Researcher: The target is a DUF3052 family protein from Candidatus Marinimicrobia: MSEFTDKLGIKPGQTVAVIDSDNELFRKLSLEAPQDVMLQKRILGSKVDMILVRLWEPTNYRHLFQRLQNAIKNDGSIWAVIPKKPIALAKGIGVFRDELVEEVLKTDLVDNKILTITEEEYGIRFVIRRDQRK

The starting design is an 88-residue minibinder: MTESREERLRRFREEFGSEFGDDISVYAENLIRQLRLAGASPEEAGRILEEIIERMREAYRRGASPDEAEELFQRLFREALERIRARQ

The predicted pose of the binder on its target:
Amino acid sequence: MSEFTDKLGIKPGQTVAVIDSDNELFRKLSLEAPQDVMLQKRILGSKVDMILVRLWEPTNYRHLFQRLQNAIKNDGSIWAVIPKKPIALAKGIGVFRDELVEEVLKTDLVDNKILTITEEEYGIRFVIRRDQRK
Amino acid sequence: MTESREERLRRFREEFGSEFGDDISVYAENLIRQLRLAGASPEEAGRILEEIIERMREAYRRGASPDEAEELFQRLFREALERIRARQ
């Protein structure tokens, strides 16, 4: 099991959705994921253990994460993968942690972890607040 | 004989077009690795991949949506892993 997938909390037998239009994150996970991990690129009818969503363009964060929270299991997680601030500024990408987190906190989710993903991007982990789990 | 990643990508792009072919190539990488971890030989994993691709091709020709295609792939993937494990 790679250090990368371990730090993300990916465990054997899980289903992980990877929403990333350029497939780089999907391919990395394909090479490193532990036994019996199923990767998918789309949100389907069944709830998943984990979603990774790459956000390199502004969007309606609250609306998106309301949809994503309904697609994970109660003990599941969502990683928002965003550019590091110097990269966002240099490339004119309008995605920033404070705005993202502020909007996501208006859903049932709460942030509880940060992890470097690559030299250019990092992840913020969101989970369903304990009092909102069904 | 096992097919390289690049050969598989080229073949899928030729068969399914560049956009969908790239998606199938990415799915195949995860499938092959997981089948090998479960104990399949390279040759067996390749045969299973080709069976799944044929099912995907049939669904594609019938007009399956991207969601339907992904659901089919995930179901066939799970079935293949279960088949390998039942044999071990």
């Amino acid at each position: 099991m790679s250090e990368f997938t371990d730090k993300l909390g990916i465990k054997p037998g899980q289903t992980v959705a990877v929403i990333d239009s350029d497939n780089e994150l999907f391919r990395k996970l394909s090479l490193e994921a532990p036994q019996d991990v199923m990767l998918q690129k789309r949100i389907l009818g069944s709830k998943v253990d984990m979603i990774l969503v790459r956000l390199w363009e502004p969007t309606n964060y609250r609306h998106l994460f309301q949809r994503l929270q309904n697609a994970i299991k109660n003990d599941g997680s969502i990683w928002a993968v965003i550019p590091k601030k110097p990269i966002a500024l240099a490339k004119g990408i309008g995605v920033f942690r404070d705005e993202l987190v502020e909007e996501v906190l208006k859903t049932d989710l709460v942030d509880n972890k940060i992890l470097t993903i690559t030299e250019e991007e990092y992840g913020i982990r969101f989970v369903i607040r304990r009092d909102q789990r069904k | 004989m096992t097919e390289s990643r690049e050969e598989r990508l080229r073949r899928f792009r030729e068969e399914f077009g560049s956009e969908f072919g790239d998606d199938i190539s990415v799915y195949a990488e995860n499938l092959i690795r997981q089948l090998r971890l479960a104990g399949a030989s390279p040759e067996e994993a390749g045969r299973i991949l080709e069976e799944i691709i044929e099912r995907m091709r049939e669904a594609y020709r019938r007009g399956a949506s991207p969601d339907e295609a992904e659901e089919l792939f995930q179901r066939l993937f799970r079935e293949a892993l279960e088949r390998i494990r039942a044999r071990q």

How does it sit?

Modeller: Its second and fourth helices lie against the target. The second runs from the target helix carrying Phe26 and Arg27 across the Pro34 to Asp36 loop. The fourth follows the target's Met38 to Gln40 strand and the Lys41 to Leu44 loop. Every structure and outcome here comes from computation, not from an assay. Each round is compared with the parent sequence, the best design so far.

Researcher: What is your verdict on Q34T with R78M: a help, a hindrance, or neither?

Modeller: A large predicted hindrance. Binder Gln34 hydrogen-bonds to the backbone of target Pro34 and Asp36, while binder Arg78 rests against target Met38. Threonine is shorter and methionine uncharged, but the variant has no reliable placement, so I can't divide the blame.

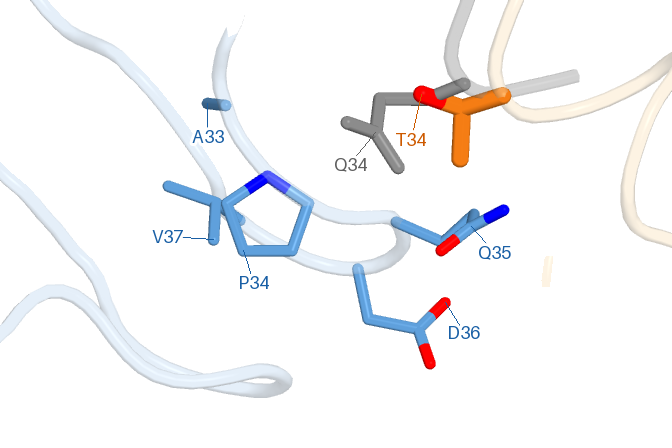
Q34T beside target Pro34, Gln35 and Asp36, with the old side chain gray, the new one orange and target residues blue. Dashes in these pictures mark polar contacts in a single prediction; the text follows the consensus of the predictions, so the two can differ.

Researcher: How does Q34M alone look for binding?

Modeller: Poor; predicted binding deteriorates sharply, and no dependable pose emerges. Methionine has roughly glutamine's reach without its amide, which suggests that the target loop needs a hydrogen-bonding partner for its backbone.

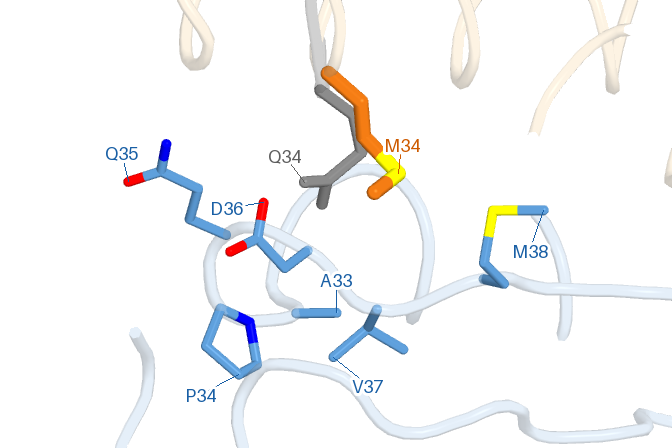
Q34M near target Pro34, Gln35 and Asp36.

Researcher: Tell me whether V26L, R33Y, P66V and Q74M together affect binding.

Modeller: They seem to: predicted binding improves, and this becomes the parent sequence. Binder Leu26 keeps valine's contacts with target Asn23, Phe26 and Arg27 and also reaches Lys41. Binder Met74 trades a backbone hydrogen bond to target Leu39 for packing along Met38, Leu39 and Gln40. Binder Tyr33 loses arginine's backbone bonds, and Val66, like the proline, only grazes target Arg42. Fuller nonpolar packing may explain the gain, though no substitution is isolated.

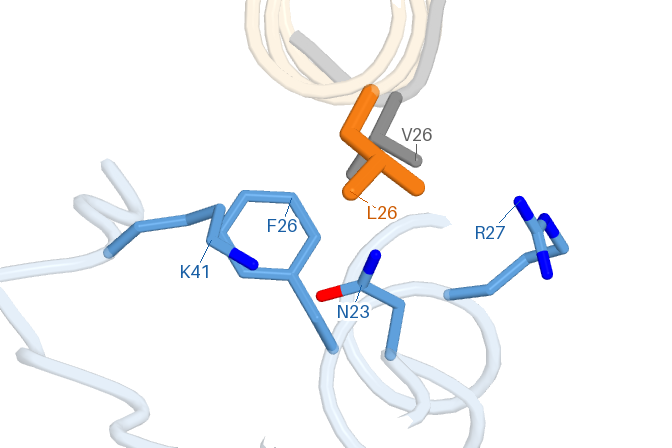
V26L among target Asn23, Phe26, Arg27 and Lys41.

Researcher: If the binder carried R78Q and L81N, would its binding get stronger?

Modeller: No, it is predicted to weaken greatly. In the parent sequence, Arg78 hydrogen-bonds to target Thr15 and lies against Met38, while Leu81 leans on target Asp36. Shortening one and making the other polar may loosen this end of the fourth helix, but the variant's placement is too uncertain to tell.

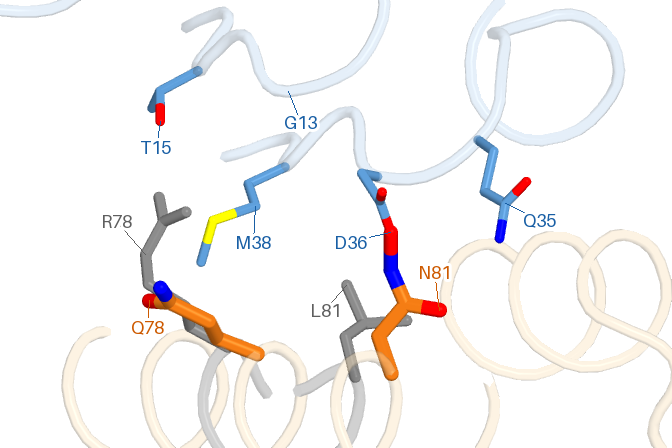
R78Q and L81N near target Thr15, Asp36 and Met38.

Researcher: Your verdict on Y33R with I84V?

Modeller: A predicted help, and both are carried forward. Binder Tyr33 simply rests against target Leu31. The restored arginine keeps that contact and hydrogen-bonds to the backbone of target Ser30, Leu31 and Ala33, where a helix ends and its carbonyls are available. Binder position 84 has no lasting target contact either way, so arginine is the likelier contributor.

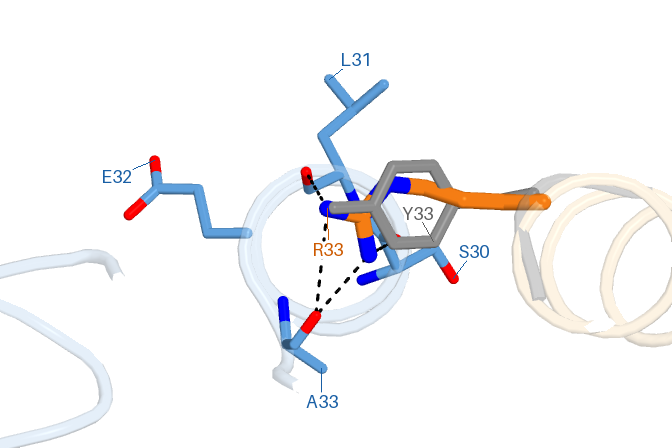
Y33R beside target Ser30, Leu31 and Ala33.

Researcher: How do Y27F and N30W look?

Modeller: Poor; modelled binding falls steeply, with no trustworthy pose. Binder Tyr27 touches target Phe26 and Lys41 and hydrogen-bonds to Arg42. Binder Asn30 bonds to the backbone of target Val37 and Leu39. Phenylalanine lacks the hydroxyl, and tryptophan puts a bulky ring where a small amide meets the strand; either could matter.

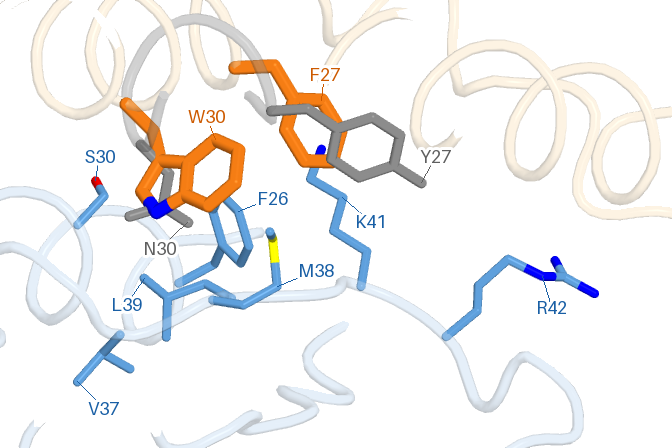
N30W and Y27F near target Phe26, Val37, Leu39 and Arg42.

Researcher: Tell me whether D23E, N30Y, Q34K and E71S affect binding.

Modeller: They seem to: predicted binding weakens considerably. Binder Glu23 keeps the salt bridges to target Lys41 and Arg42, and Tyr30 keeps the backbone bonds to target Val37 and Leu39. Binder Lys34, however, bonds to the backbone of target Gln35 and Val37 instead of Pro34 and Asp36, losing glutamine's packing. Binder Ser71 hardly reaches target Leu44 and drops the bond to Gly45. Those last two changes are plausible culprits.

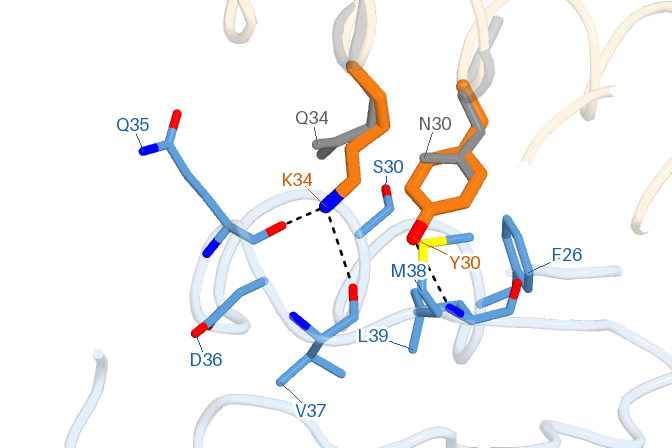
Q34K and N30Y near target Gln35, Val37 and Leu39, with the old binder laid onto the new pose.

Researcher: With L26A and V66T, would binding get stronger?

Modeller: No, it is expected to be much weaker, and the complex cannot be placed with confidence. Alanine is probably too small to fill binder Leu26's place among target Asn23, Phe26, Arg27 and Lys41. Threonine also adds polarity where binder Val66 meets target Arg42, so the cause stays open.

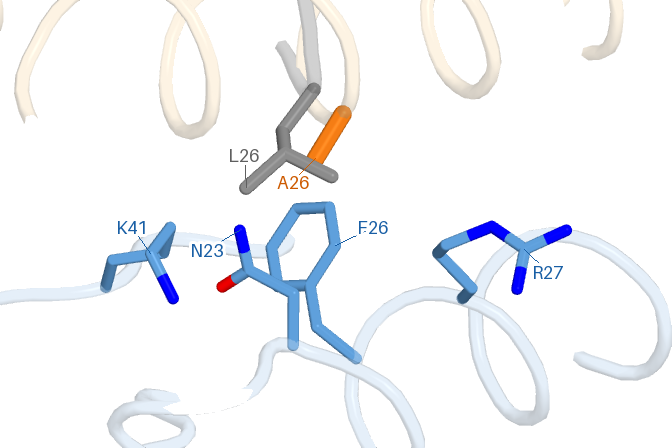
L26A facing target Asn23, Phe26, Arg27 and Lys41.

Researcher: Are Y27R and E71D a help or a hindrance?

Modeller: A severe hindrance in the prediction, which settles on no pose. Arginine at binder position 27 would bring positive charge near target Lys41 and Arg42. Aspartate may be too short to keep binder Glu71's contacts with target Leu44 and the Gly45 backbone. Both explanations are inferences.

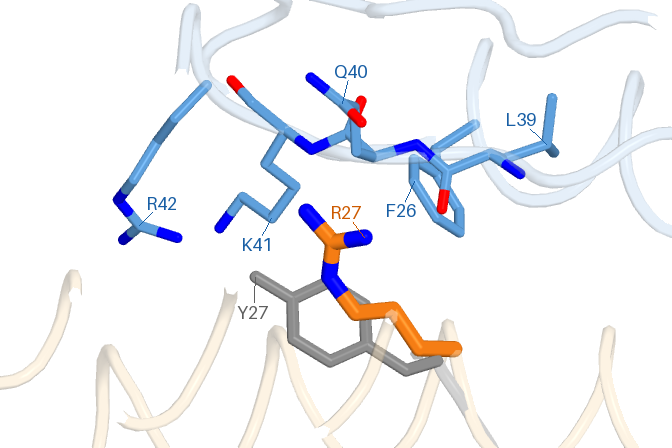
Y27R near target Phe26, Lys41 and Arg42, with the variant laid onto the earlier design's pose.

Researcher: How does Y27V look?

Modeller: Very promising: predicted binding improves greatly, giving a new parent sequence. Valine gives up tyrosine's packing and its hydrogen bond to target Arg42, only brushing Phe26, Leu39 and Lys41. Meanwhile binder Phe20 comes against target Arg42. A smaller side chain may let the surfaces settle together better, though the contacts alone don't explain so large a gain.

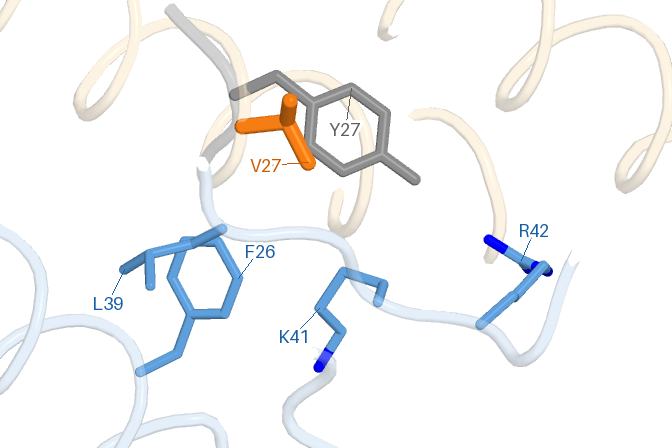
Y27V near target Phe26, Leu39, Lys41 and Arg42.

Researcher: Tell me whether R5E, D23P, V27Y and M74I affect binding.

Modeller: They seem to: computed binding weakens markedly. Binder Glu5 removes a like charge near target Arg27 but makes no lasting contact. Binder Pro23 forfeits the salt bridges to target Lys41 and Arg42, and Ile74 no longer reaches target Leu39. Binder Tyr27 returns against target Phe26, and the contact between binder Phe20 and target Arg42 disappears. Several losses could be adding up.

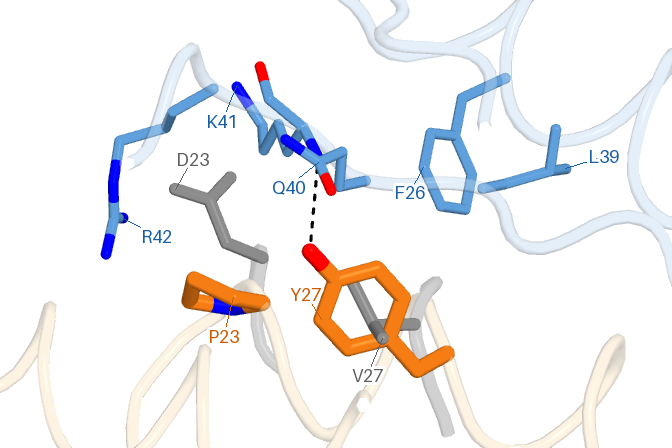
V27Y and D23P near target Phe26, Lys41 and Arg42.

Researcher: If the binder carried F20Y and R33S, would it bind more strongly?

Modeller: No, far more weakly, by prediction. Binder Tyr20 only skims target Arg42, where phenylalanine sits snugly. Binder Ser33 keeps the backbone bond to target Ser30 but loses arginine's hold on Leu31 and Ala33, presumably for lack of reach.

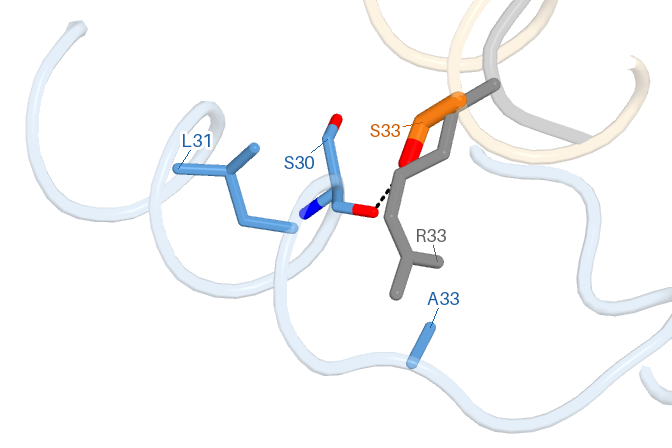
R33S beside target Ser30, Leu31 and Ala33.

Researcher: What is your verdict on R33Y with F77A?

Modeller: A large predicted hindrance. Binder Tyr33 still touches and bonds to target Leu31 but loses the bonds to Ser30 and Ala33. Binder Ala77 retains little of phenylalanine's contact with target Met38. The salt bridge from binder Asp23 to target Lys41 also goes. Tyr33 appears in an earlier improvement, so its role needs cautious reading, and neither substitution is isolated here.

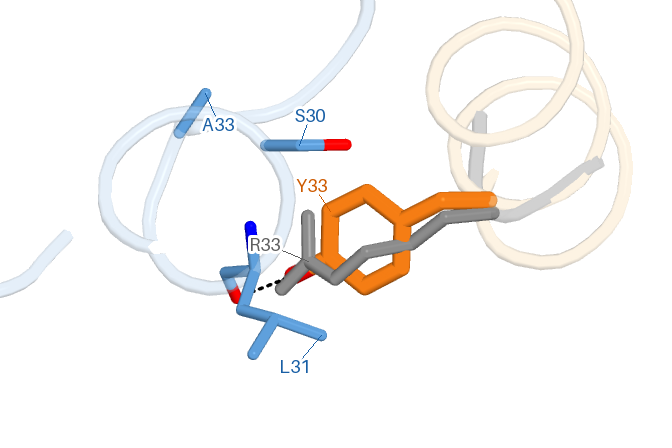
R33Y beside target Ser30, Leu31 and Ala33.

Researcher: How do L26I, E29K, Q34N and R85T look?

Modeller: Poor; predicted binding drops heavily, leaving no credible pose. Isoleucine reshapes the binder side chain against target Phe26, and binder Lys29 puts positive charge near target Arg27. Binder Asn34 keeps an amide but shortens its reach toward the target loop, while Thr85 cannot replace arginine's salt bridge to target Asp36. Any of these could contribute.

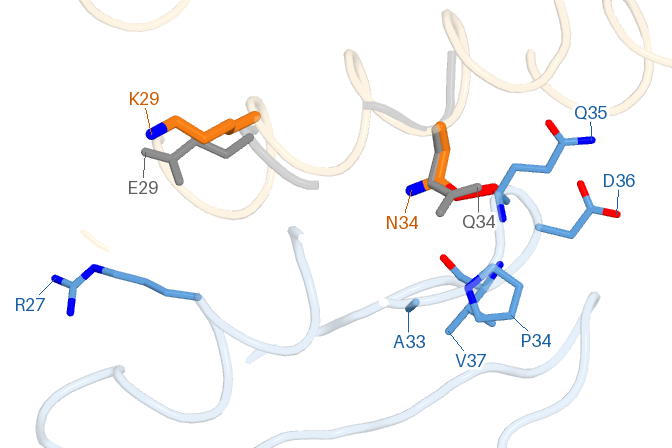
Q34N and E29K near target Arg27, Pro34 and Asp36.

Researcher: Tell me whether Q34L with R85K affects binding.

Modeller: It seems to: modelled binding is much weaker, with no firm placement. Lysine keeps the positive charge that binder Arg85 offers target Asp36, whereas leucine cannot make binder Gln34's hydrogen bonds. Given the result for Q34M alone, I suspect the lost amide.

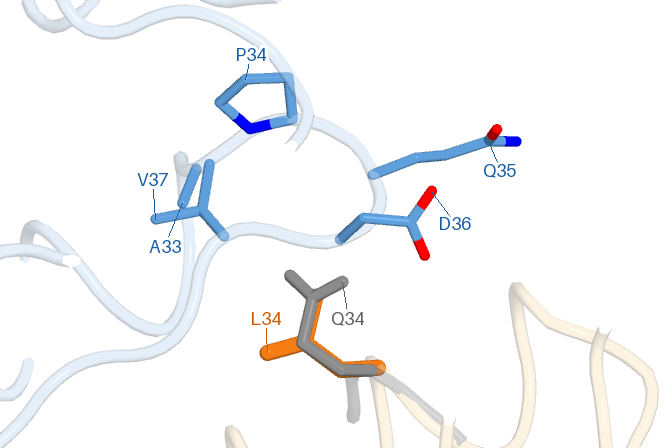
Q34L near target Pro34, Gln35 and Asp36, with the variant laid onto the earlier design's pose.

Researcher: Would L37F and M74G strengthen binding?

Modeller: No, they are predicted to weaken it badly, and the pose is unresolved. Glycine removes binder Met74's packing along target Met38, Leu39 and Gln40 and may destabilize the helix. Phenylalanine could also crowd the spot where binder Leu37 meets target Gln35.

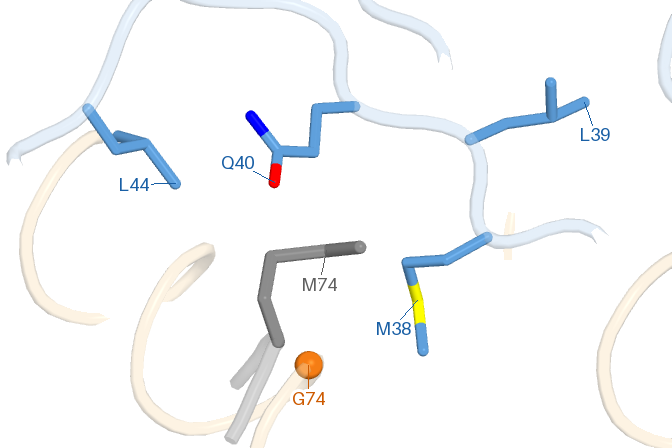
M74G facing target Met38, Leu39 and Gln40.

Researcher: Is E70I a help, a hindrance, or neither?

Modeller: A predicted hindrance. Binder Glu70 forms a salt bridge with target Arg42 and hydrogen-bonds to the backbone of Lys41 and Arg42. Isoleucine still touches target Arg42 and Leu44 but makes none of those polar links, and binder Phe20 and Asp23 lose contacts with target Arg42 too. This basic loop appears to prefer a carboxylate.

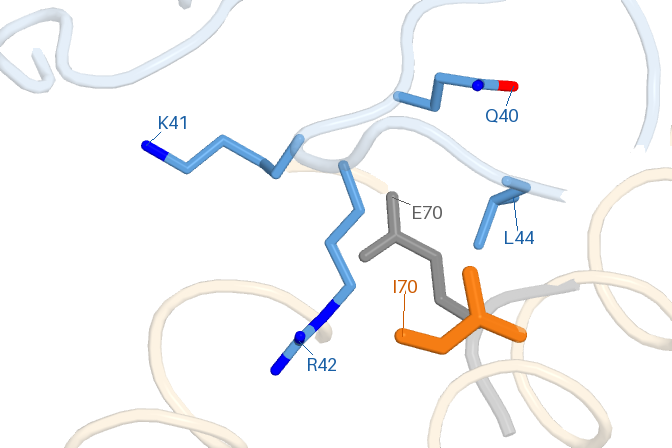
E70I beside target Lys41, Arg42 and Leu44.

Researcher: How do E71D and R78K look?

Modeller: Poor; expected binding deteriorates greatly, and no convincing pose remains. Both keep their charge, so shape may matter. Aspartate has less reach than binder Glu71 toward target Leu44, and lysine lacks the broad hydrogen-bonding tip of binder Arg78, which meets target Thr15 while lying against Met38.

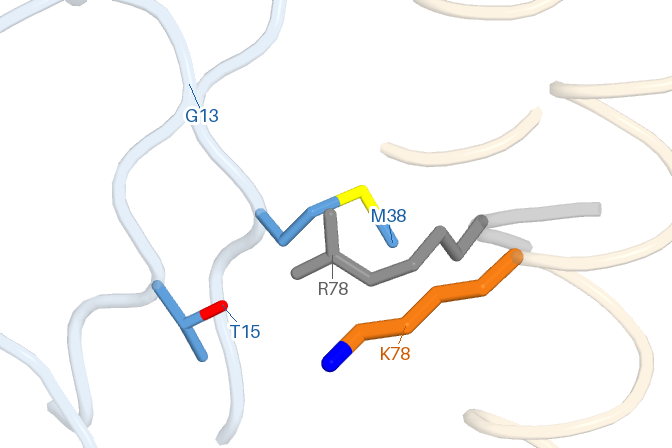
R78K near target Gly13, Thr15 and Met38.

Researcher: Tell me whether D22E with F77G affects binding.

Modeller: It seems to: predicted binding improves, and both are kept. Binder Glu22 hydrogen-bonds to target Asn23, whereas the shorter aspartate has no lasting contact. Binder Gly77 gives up most of the contact with target Met38, while neighbouring binder Arg78 gains bonds to the backbone of target Gln14 and Asp36. Removing the ring may give that arginine room, but alanine in the same place belongs to a much poorer variant, so I can't credit small size alone.

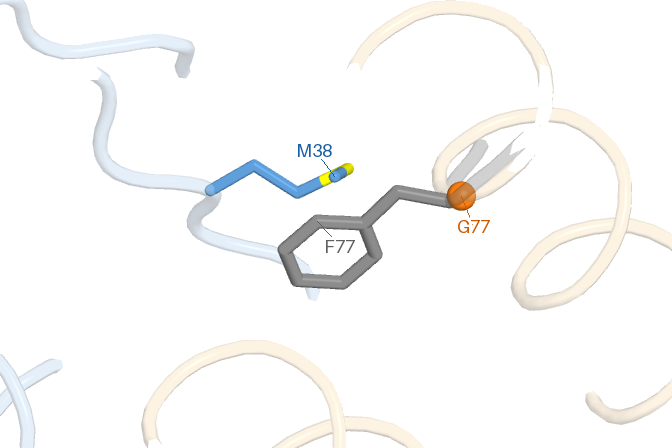
F77G facing target Met38.

Researcher: Which design is best overall?

Modeller: That one, with far better predicted binding than the start and a confidently modelled interface. It carries D22E, V26L, Y27V, P66V, Q74M, F77G and I84V, with Arg33 restored.

Its sequence is: MTESREERLRRFREEFGSEFGEDISLVAENLIRQLRLAGASPEEAGRILEEIIERMREAYRRGASVDEAEELFMRLGREALERVRARQ

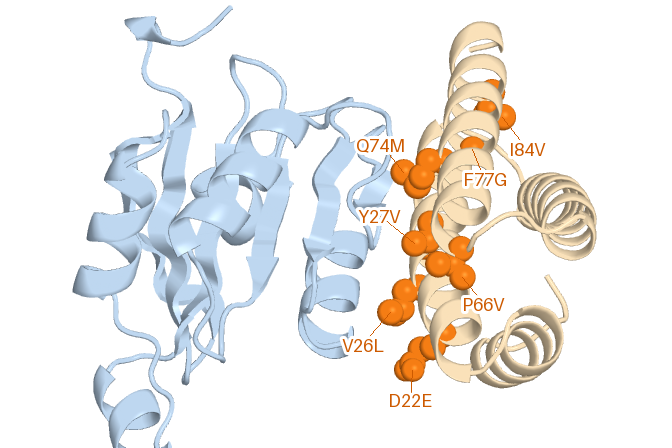
The whole final complex, with the target pale blue, the binder pale orange and side chains that differ from the start as orange spheres.

Researcher: What does this target want from a binder?

Modeller: The predictions favor polar side chains that reach its exposed backbone: binder Gln34 at the target's Pro34 to Asp36 loop, Asn30 at target Leu39, Arg33 at target Ser30 to Ala33, and Arg78 around target Thr15. They favor acids at binder positions 23, 67 and 70 facing target Lys41 and Arg42, with binder Glu71 by target Leu44 and Arg85 opposite target Asp36. Nonpolar packing comes from binder Leu26 at target Phe26, Met74 along the target strand, and Phe20 at target Arg42.

Single substitutions give the clearest guidance: prefer a compact valine to tyrosine at binder position 27, and avoid nonpolar replacements for Gln34 or Glu70. Shortening binder residues 26, 33, 71, 74 or 78 also looks unfavorable in the predictions, though that evidence comes from combined substitutions.